The target is an SRPBCC family protein from Mucilaginibacter.

Target sequence: MTTFESKKVINASPEAVYGFLSDFNNHGQLMPDSVQNWSASYNEAGFTVQNTIKLSLRITERVENKAVNITAVDNPPFPVQLNWVLEADSDKTNVTFSITAELNMMMKLVASGPLQKLADHETESLESLMRIS

Starting binder sequence: SKWYDDLSEEDKQSVNQFAAALSLYLMEGVDDKKLKAAEKYFGKRLRAGILYYIVKQFLKNNPNISKKNREKFEKLAERFKKKDPEYAEYLENQ

The predicted pose of the binder on its target:
């Protein structure tokens, strides 16, 4: 198991951050440009990477104002979990986003850079979006 | 596709991982060492005609990649085709 982590202080309450993250329809705004054909419902999302790989995600657990946990489904290249953890900090929220993947040596070589960059992109995008609201 | 559907679960996983590796290399910038490592790793796990077909489909789906990167992927595809030319041609004509 390999974990890629990113942390940001978000200028919004845990309730506001949780409300945004708990609805997968909102996550398209957090995706990098390499993601195409984003389609989601409240609990599930699908998208394509570089017009080649179709990926599917499902929210598997919601802990009100504290966590949103996500798993890759439908034969991902490797097992992946995505975890949002929220901690109140006065009027703000300390957000930790983690990508945990079961990577063999080949996948560790090719995926580690992109997965860390994705984790950082997700928290940077969330910080930017919530700063305006 | 019938050729993919008839693969074992392990071989399907290898196909998915190879397609992922190509996409991830394009995102990070194509590195000759990493590309060669992928060629060796997947060459031991899948027949070369399948690997050829995946590279050609990837190139078709990504027409806007740089000339430098396209040349690297084309050379990779040609190495696979040379190893398994009849199956590569079969898949291409499906």
């Amino acid at each position: 198991m390999t974990t890629f982590e990113s942390k940001k202080v978000i200028n919004a309450s845990p309730e506001a951050v949780y409300g945004f993250l708990s609805d997968f329809n909102n996550h398209g705004q957090l995706m990098p440009d390499s993601v195409q054909n984003w389609s989601a419902s409240y609990n599930e999302a699908g998208f394509t990477v570089q017009n080649t790989i179709k990926l599917s995600l499902r929210i598997t657990e919601r802990v009100e104002n504290k966590a949103v946990n996500i798993t890759a489904v439908d034969n991902p290249p490797f097992p992946v979990q995505l975890n949002w953890v929220l901690e109140a900090d006065s009027d703000k929220t300390n957000v930790t986003f983690s990508i945990t993947a079961e990577l063999n040596m080949m996948m560790k070589l090719v995926a580690s850079g992109p997965l860390q960059k994705l984790a950082d992109h997700e928290t940077e995008s969330l910080e930017s979006l919530m700063r305006i609201s | 596709s019938k050729w993919y559907d008839d693969l074992s679960e392990e071989d399907k996983q290898s196909v998915n991982q190879f397609a992922a590796a190509l996409s991830l290399y394009l995102m990070e910038g194509v590195d000759d060492k990493k590309l060669k490592a992928a060629e060796k790793y997947f060459g031991k796990r899948l027949r070369a005609g399948i690997l050829y077909y995946i590279v050609k489909q990837f190139l078709k789906n990504n027409p806007n990649i740089s000339k430098k990167n396209r040349e690297k992927f084309e050379k990779l595809a040609e190495r696979f085709k040379k190893k398994d030319p009849e199956y590569a041609e079969y898949l291409e004509n499906q």

All structures and binding effects here are computed rather than measured, so they may be mistaken.

## Trial 1: N16L and S23I

Two changes fall in the binder's helix 2. N16L replaces an asparagine that hydrogen-bonds to the backbone of target N75, and S23I replaces a serine lying against target Q50 and I53. Predicted affinity increases, and this variant becomes the template, the design on which further changes are made.

L16 now rests on target P77, while I23 reaches target V49, Q50, T52 and I53. Among other shifts, binder Q17 gains a hydrogen bond to target N104, and binder E28 loses its salt bridge to target K117. The larger hydrophobic side chains probably bury more of the target's surface, though neither change can be credited alone.

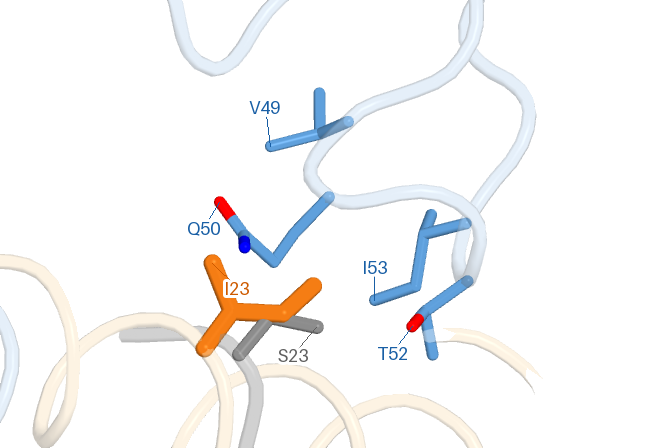
S23I beside target V49, Q50, T52 and I53, with the old side chain in gray, the new one in orange and target residues in blue. Only one of the repeated predictions is pictured each time, with dashes for its possible hydrogen bonds; the description keeps to bonds found in a majority of the models.

## Trial 2: N61T

Binder N61, in helix 4, sits against target N51 and forms hydrogen bonds with it. With N61T, predicted affinity is about the same, and the template keeps N61.

Threonine only grazes target N51 and T52, and binder N62 loses a hydrogen bond to target Q50. These particular polar contacts seem to add little, perhaps because water can replace them.

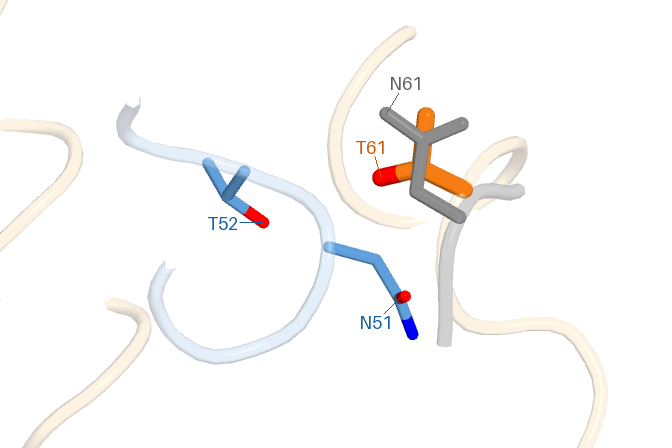
N61T with target N51 and T52.

## Trial 3: A21K and N62R

A21K replaces a helix 2 alanine in slight contact with target V110. N62R replaces a loop asparagine that hydrogen-bonds to target Q50 and T52. The variant is predicted to bind far more weakly, and both changes are dropped.

The binder can no longer be placed reliably on the target, so its new contacts are unknown. A long, charged side chain could crowd either site or be costly to bury, but the two effects cannot be separated.

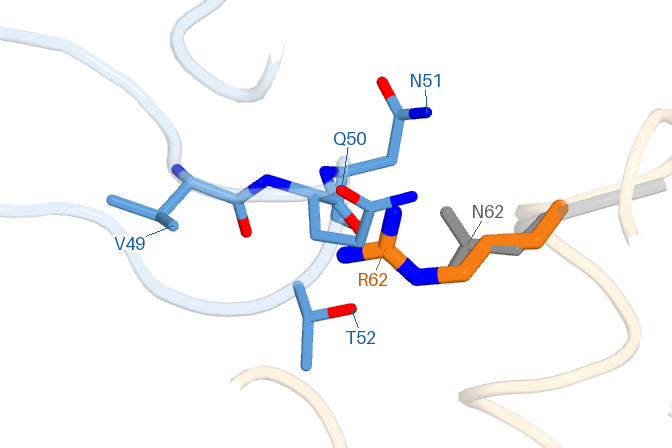
N62R, overlaid on the template's pose, with target V49, Q50, N51 and T52.

## Trial 4: L24A

L24A shortens a helix 2 leucine that contacts V110, A111 and P114 on a target helix. The result is expected to be a stronger binder, and A24 enters the template.

Alanine retains only the contact with target V110, so added contact does not explain the gain. One possibility is that leucine is too bulky here and a methyl group lets the helices fit together with less strain.

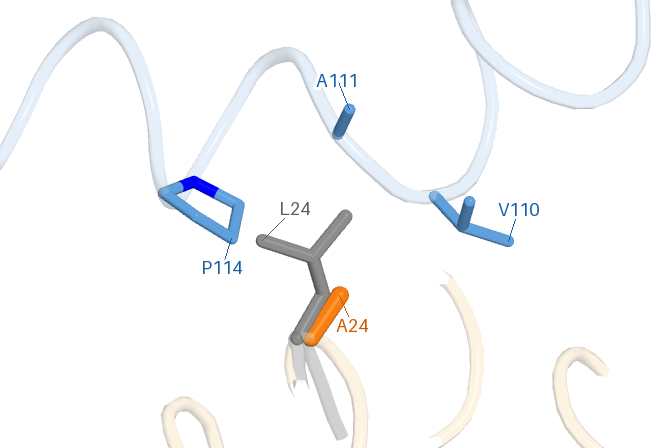
L24A facing target V110, A111 and P114.

## Trial 5: Q13M

Binder Q13, in helix 2, only brushes target P77. Q13M leaves predicted affinity essentially unchanged and is not kept.

Methionine makes fuller contact with target P77. The position may be too near the rim of the interface for that extra packing to matter.

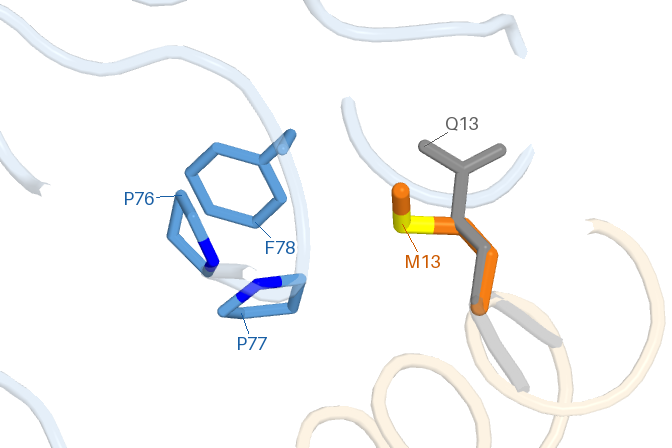
Q13M near target P76, P77 and F78.

## Trial 6: E28W and A37W

E28W replaces a helix 2 glutamate that touches target P114, and A37W replaces a helix 3 alanine just within reach of target M106 and L109. Predicted affinity decreases, so the template stands.

W28 contacts target P114 and K117, and W37 lies against target M105, M106 and L109. The broader contact does not account for the loss. Either large ring might fit awkwardly, but this trial cannot show which.

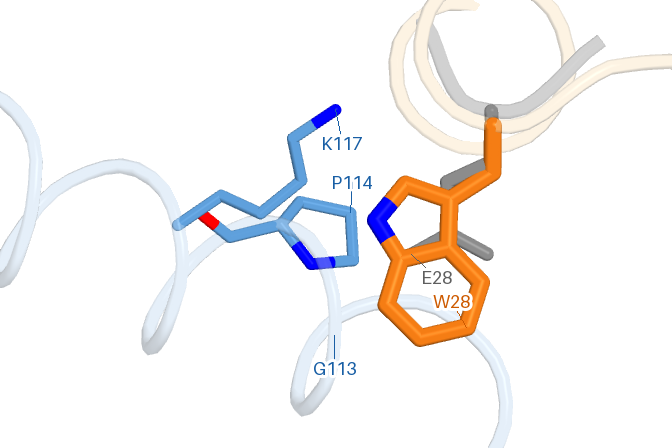
E28W with target G113, P114 and K117.

## Trial 7: Q17M

In helix 2, binder Q17 hydrogen-bonds to target N104 and the backbone of target P77, and also lies against target P77 and M107. The Q17M variant is predicted to bind more weakly and is set aside.

M17 keeps only the contact with target M107, which binder F42 no longer touches. Binder Q13 picks up a hydrogen bond to the backbone of target P77. Methionine is close to glutamine in size but lacks its amide, so the hydrogen bonds lost at position 17 are the likely cost.

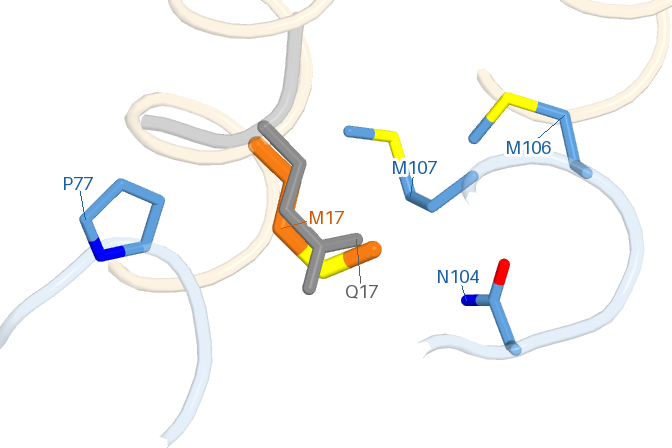
Q17M among target P77, N104, M106 and M107.

## Trial 8: Q13N

Q13N shortens the binder glutamine that skims target P77. Predicted affinity holds roughly steady, and Q13 stays.

Asparagine forms a hydrogen bond to the backbone of target P77. As with methionine here, a new contact brings no clear benefit, which suggests a tolerant position.

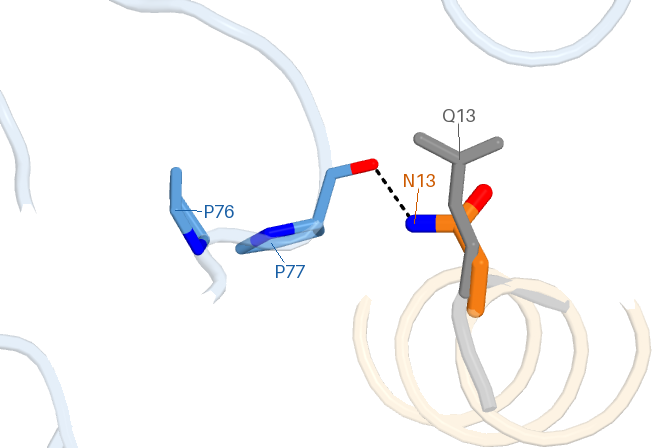
Q13N next to target P76 and P77.

## Trial 9: Y25L

Y25L exchanges a helix 2 tyrosine resting on target V110 for a smaller, aliphatic residue. This variant is predicted to bind more tightly and becomes the template.

L25 still contacts target V110. Elsewhere, binder Q13 gains hydrogen bonds to the backbone of target P76 and P77, while binder F42 loses contact with target M107. Leucine may fit the valine more comfortably than a bulky polar ring does, allowing helix 2 to settle a little differently.

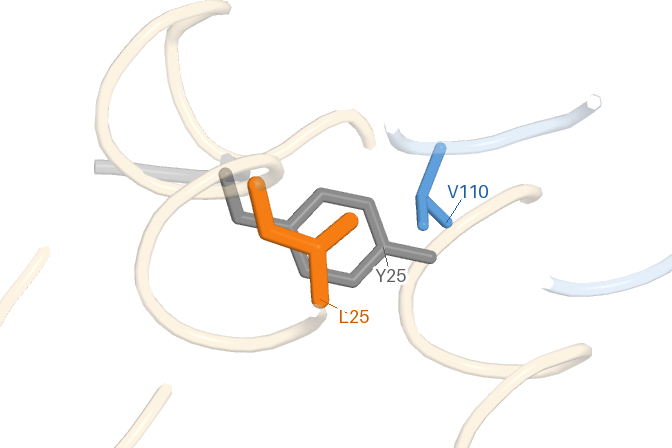
Y25L against target V110.

## Trial 10: Y41F

Binder Y41, in helix 3, hydrogen-bonds to target N104 and leans on target M106. Y41F removes its hydroxyl. The variant is expected to bind about as well as the template and is not adopted.

Phenylalanine preserves the contact with target M106, so the hydrogen bond appears dispensable while the ring remains.

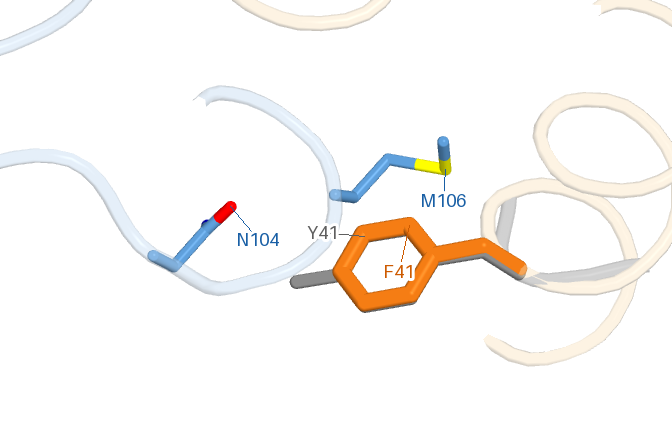
Y41F with target N104 and M106.

## Trial 11: M27I

M27I puts a branched side chain in place of a helix 2 methionine that touches target P114 in the current template. There is no clear shift in predicted affinity, and M27 remains.

Isoleucine touches the same proline, suggesting that either hydrophobic shape serves.

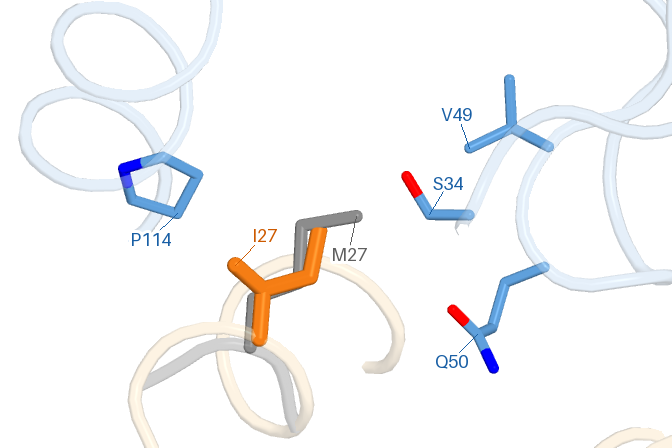
M27I with target S34, V49, Q50 and P114.

## Trial 12: A19I and L25K

Both changes lie in helix 2. A19I enlarges an alanine that contacts target I53, and L25K puts a charge where leucine meets target V110. The pair is expected to make a weaker binder, and neither is carried forward.

I19 makes only glancing contact with target T52 and I53, and K25 finds no stable partner on the target. Binder A20 loses target P77, and binder I23 loses target T52 and I53, although binder F42 and N61 gain contacts. Bulk at position 19 may push the helix away, lysine may suit the nonpolar valine poorly, or both.

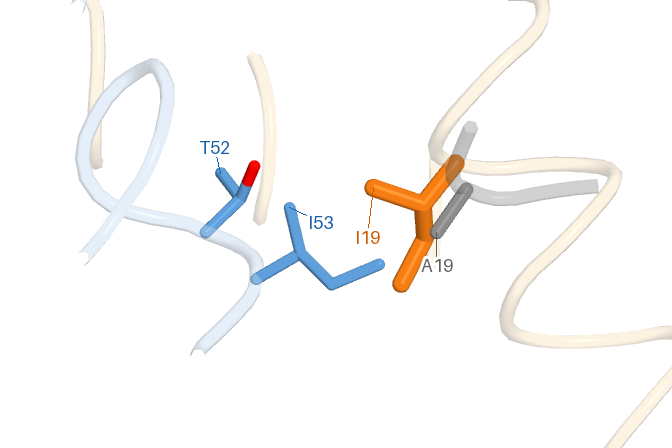
A19I beside target T52 and I53.

## Trial 13: K34M

Binder K34, in helix 3, lies along target L109. After K34M, predicted affinity is much the same, so the template keeps lysine.

Methionine also meets target L109. The contact probably depends on the nonpolar stretch that both side chains offer, with little role for the charge.

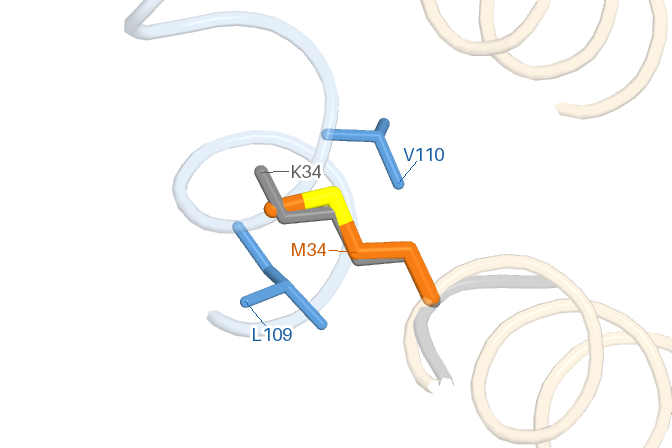
K34M near target L109 and V110.

## Trial 14: E28D

In the current template, binder E28 touches target G113 and P114 and again forms a salt bridge with target K117. E28D shortens it by one carbon. The variant is predicted to bind about as tightly and is not kept.

Aspartate retains the salt bridge and the contact with target P114, and binder A24 now reaches target A111. Either length of acid seems to fit.

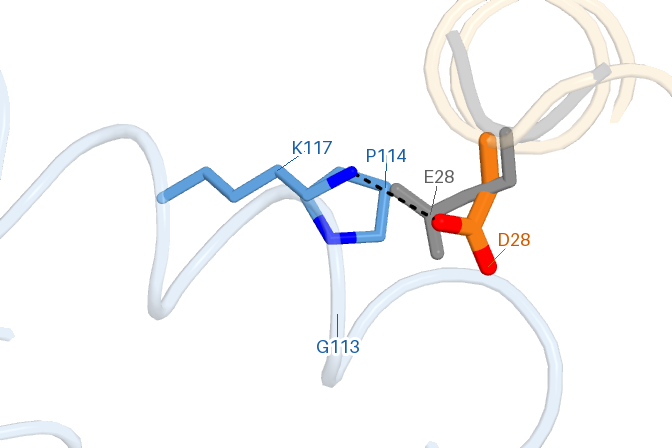
E28D with target G113, P114 and K117.

## Trial 15: A19G and N62Q

A19G removes the helix 2 methyl group that touches target I53. N62Q lengthens the binder loop residue that hydrogen-bonds to target Q50, N51 and T52. Predicted affinity hardly moves, and the template is unchanged.

G19 has little contact with target I53, and binder L26 loses touch with target Q50. Q62 still bonds to target Q50 and T52, but not N51. Keeping an amide may be enough in this loop, though opposing effects of the two changes cannot be excluded.

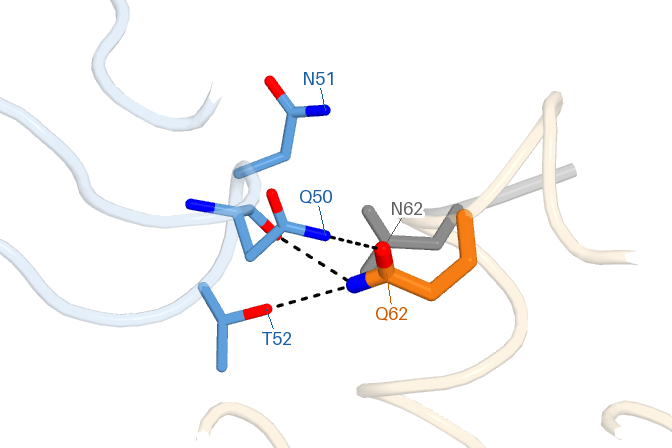
N62Q beside target Q50, N51 and T52.

## Trial 16: Q17Y

Q17Y places an aromatic ring where the binder's glutamine bonds to target P77 and N104 and touches target M107. The variant is expected to be neither clearly stronger nor weaker as a binder, and Q17 stays.

Tyrosine contacts target F78, N104, M106 and M107, and hydrogen-bonds to both the side chain and backbone of N104. Binder A21, A24 and K34 gain contacts, while binder A38 loses target M106. Unlike methionine, tyrosine preserves hydrogen bonding, which together with its packing may offset the loss of target P77.

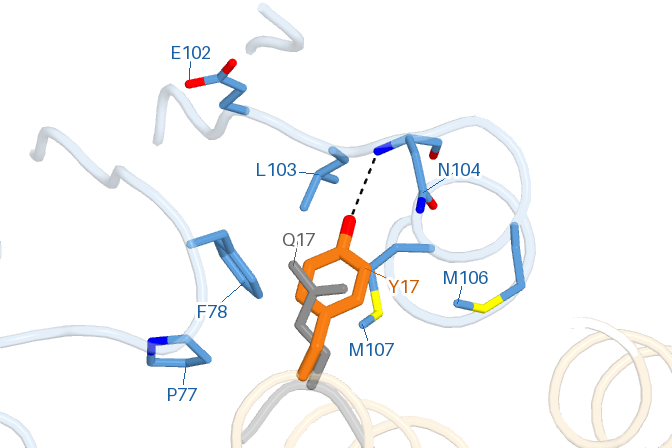
Q17Y among target P77, F78, N104, M106 and M107.

## Trial 17: E28S

E28S removes the binder acid that pairs with target K117 and touches target G113 and P114. Predicted affinity stays about level, and the change is not retained.

Serine makes only faint contact with target V110 and P114, while binder L16 gains target N75 and binder A24 gains target A111. The salt bridge may be worth little, as is common for charges exposed to water, or the new contacts may compensate.

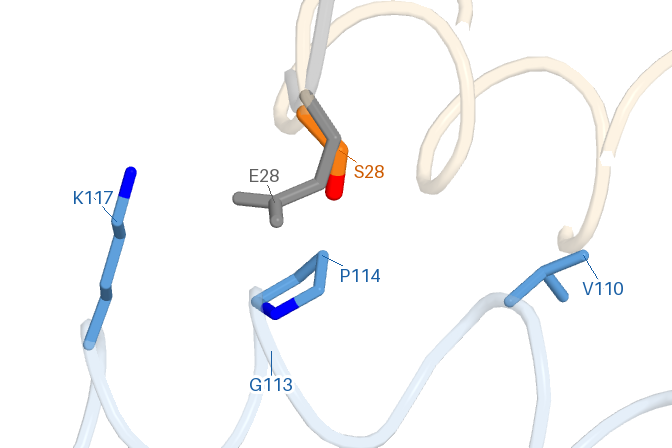
E28S with target V110, G113, P114 and K117.

## The final design

The best design is the template from trial 9, which carries N16L, S23I, L24A and Y25L. It is predicted to bind far more tightly than the starting binder, and its interface is modelled with confidence.

Final binder sequence: SKWYDDLSEEDKQSVLQFAAALIALLMEGVDDKKLKAAEKYFGKRLRAGILYYIVKQFLKNNPNISKKNREKFEKLAERFKKKDPEYAEYLENQ

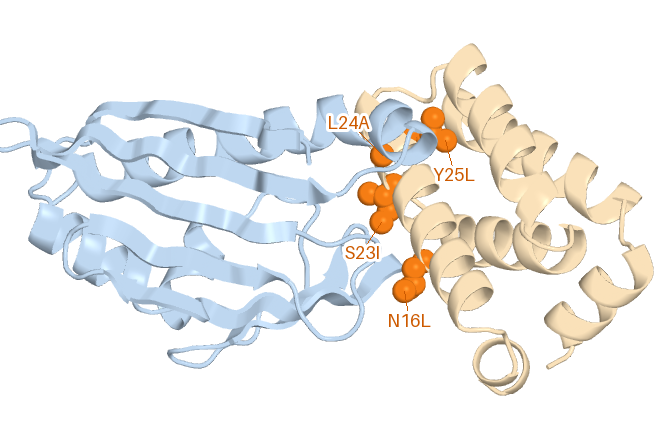
The whole final complex, with the target in pale blue, the binder in pale orange and the side chains that differ from the start as orange spheres.

## What this target wants from a binder

The binder's helix 2 carries most of the modelled interface. The predictions favor hydrophobic side chains at binder positions 16 and 23, tested only together: leucine against target P77, and isoleucine against target V49, Q50, T52 and I53. Facing target V110, they favor modest size, with alanine over leucine at binder position 24 and leucine over tyrosine at 25. At binder position 17 they favor a side chain that both packs and hydrogen-bonds near target N104, either glutamine or tyrosine, over methionine.

Around this core, binder positions 34, 38, 41 and 42 offer nonpolar surface to target M106 and L109, and an amide at binder position 62 bonds to target Q50 and T52. Binder positions 13, 27, 28, 34, 41 and 61 tolerate the single changes tried, with no clear predicted gain.

The predictions disfavor three combinations that add bulk or charge to the binder: E28W with A37W, A19I with L25K, and above all A21K with N62R. Overall, they favor compact hydrophobic side chains along helix 2, with hydrogen bonding preserved at position 17.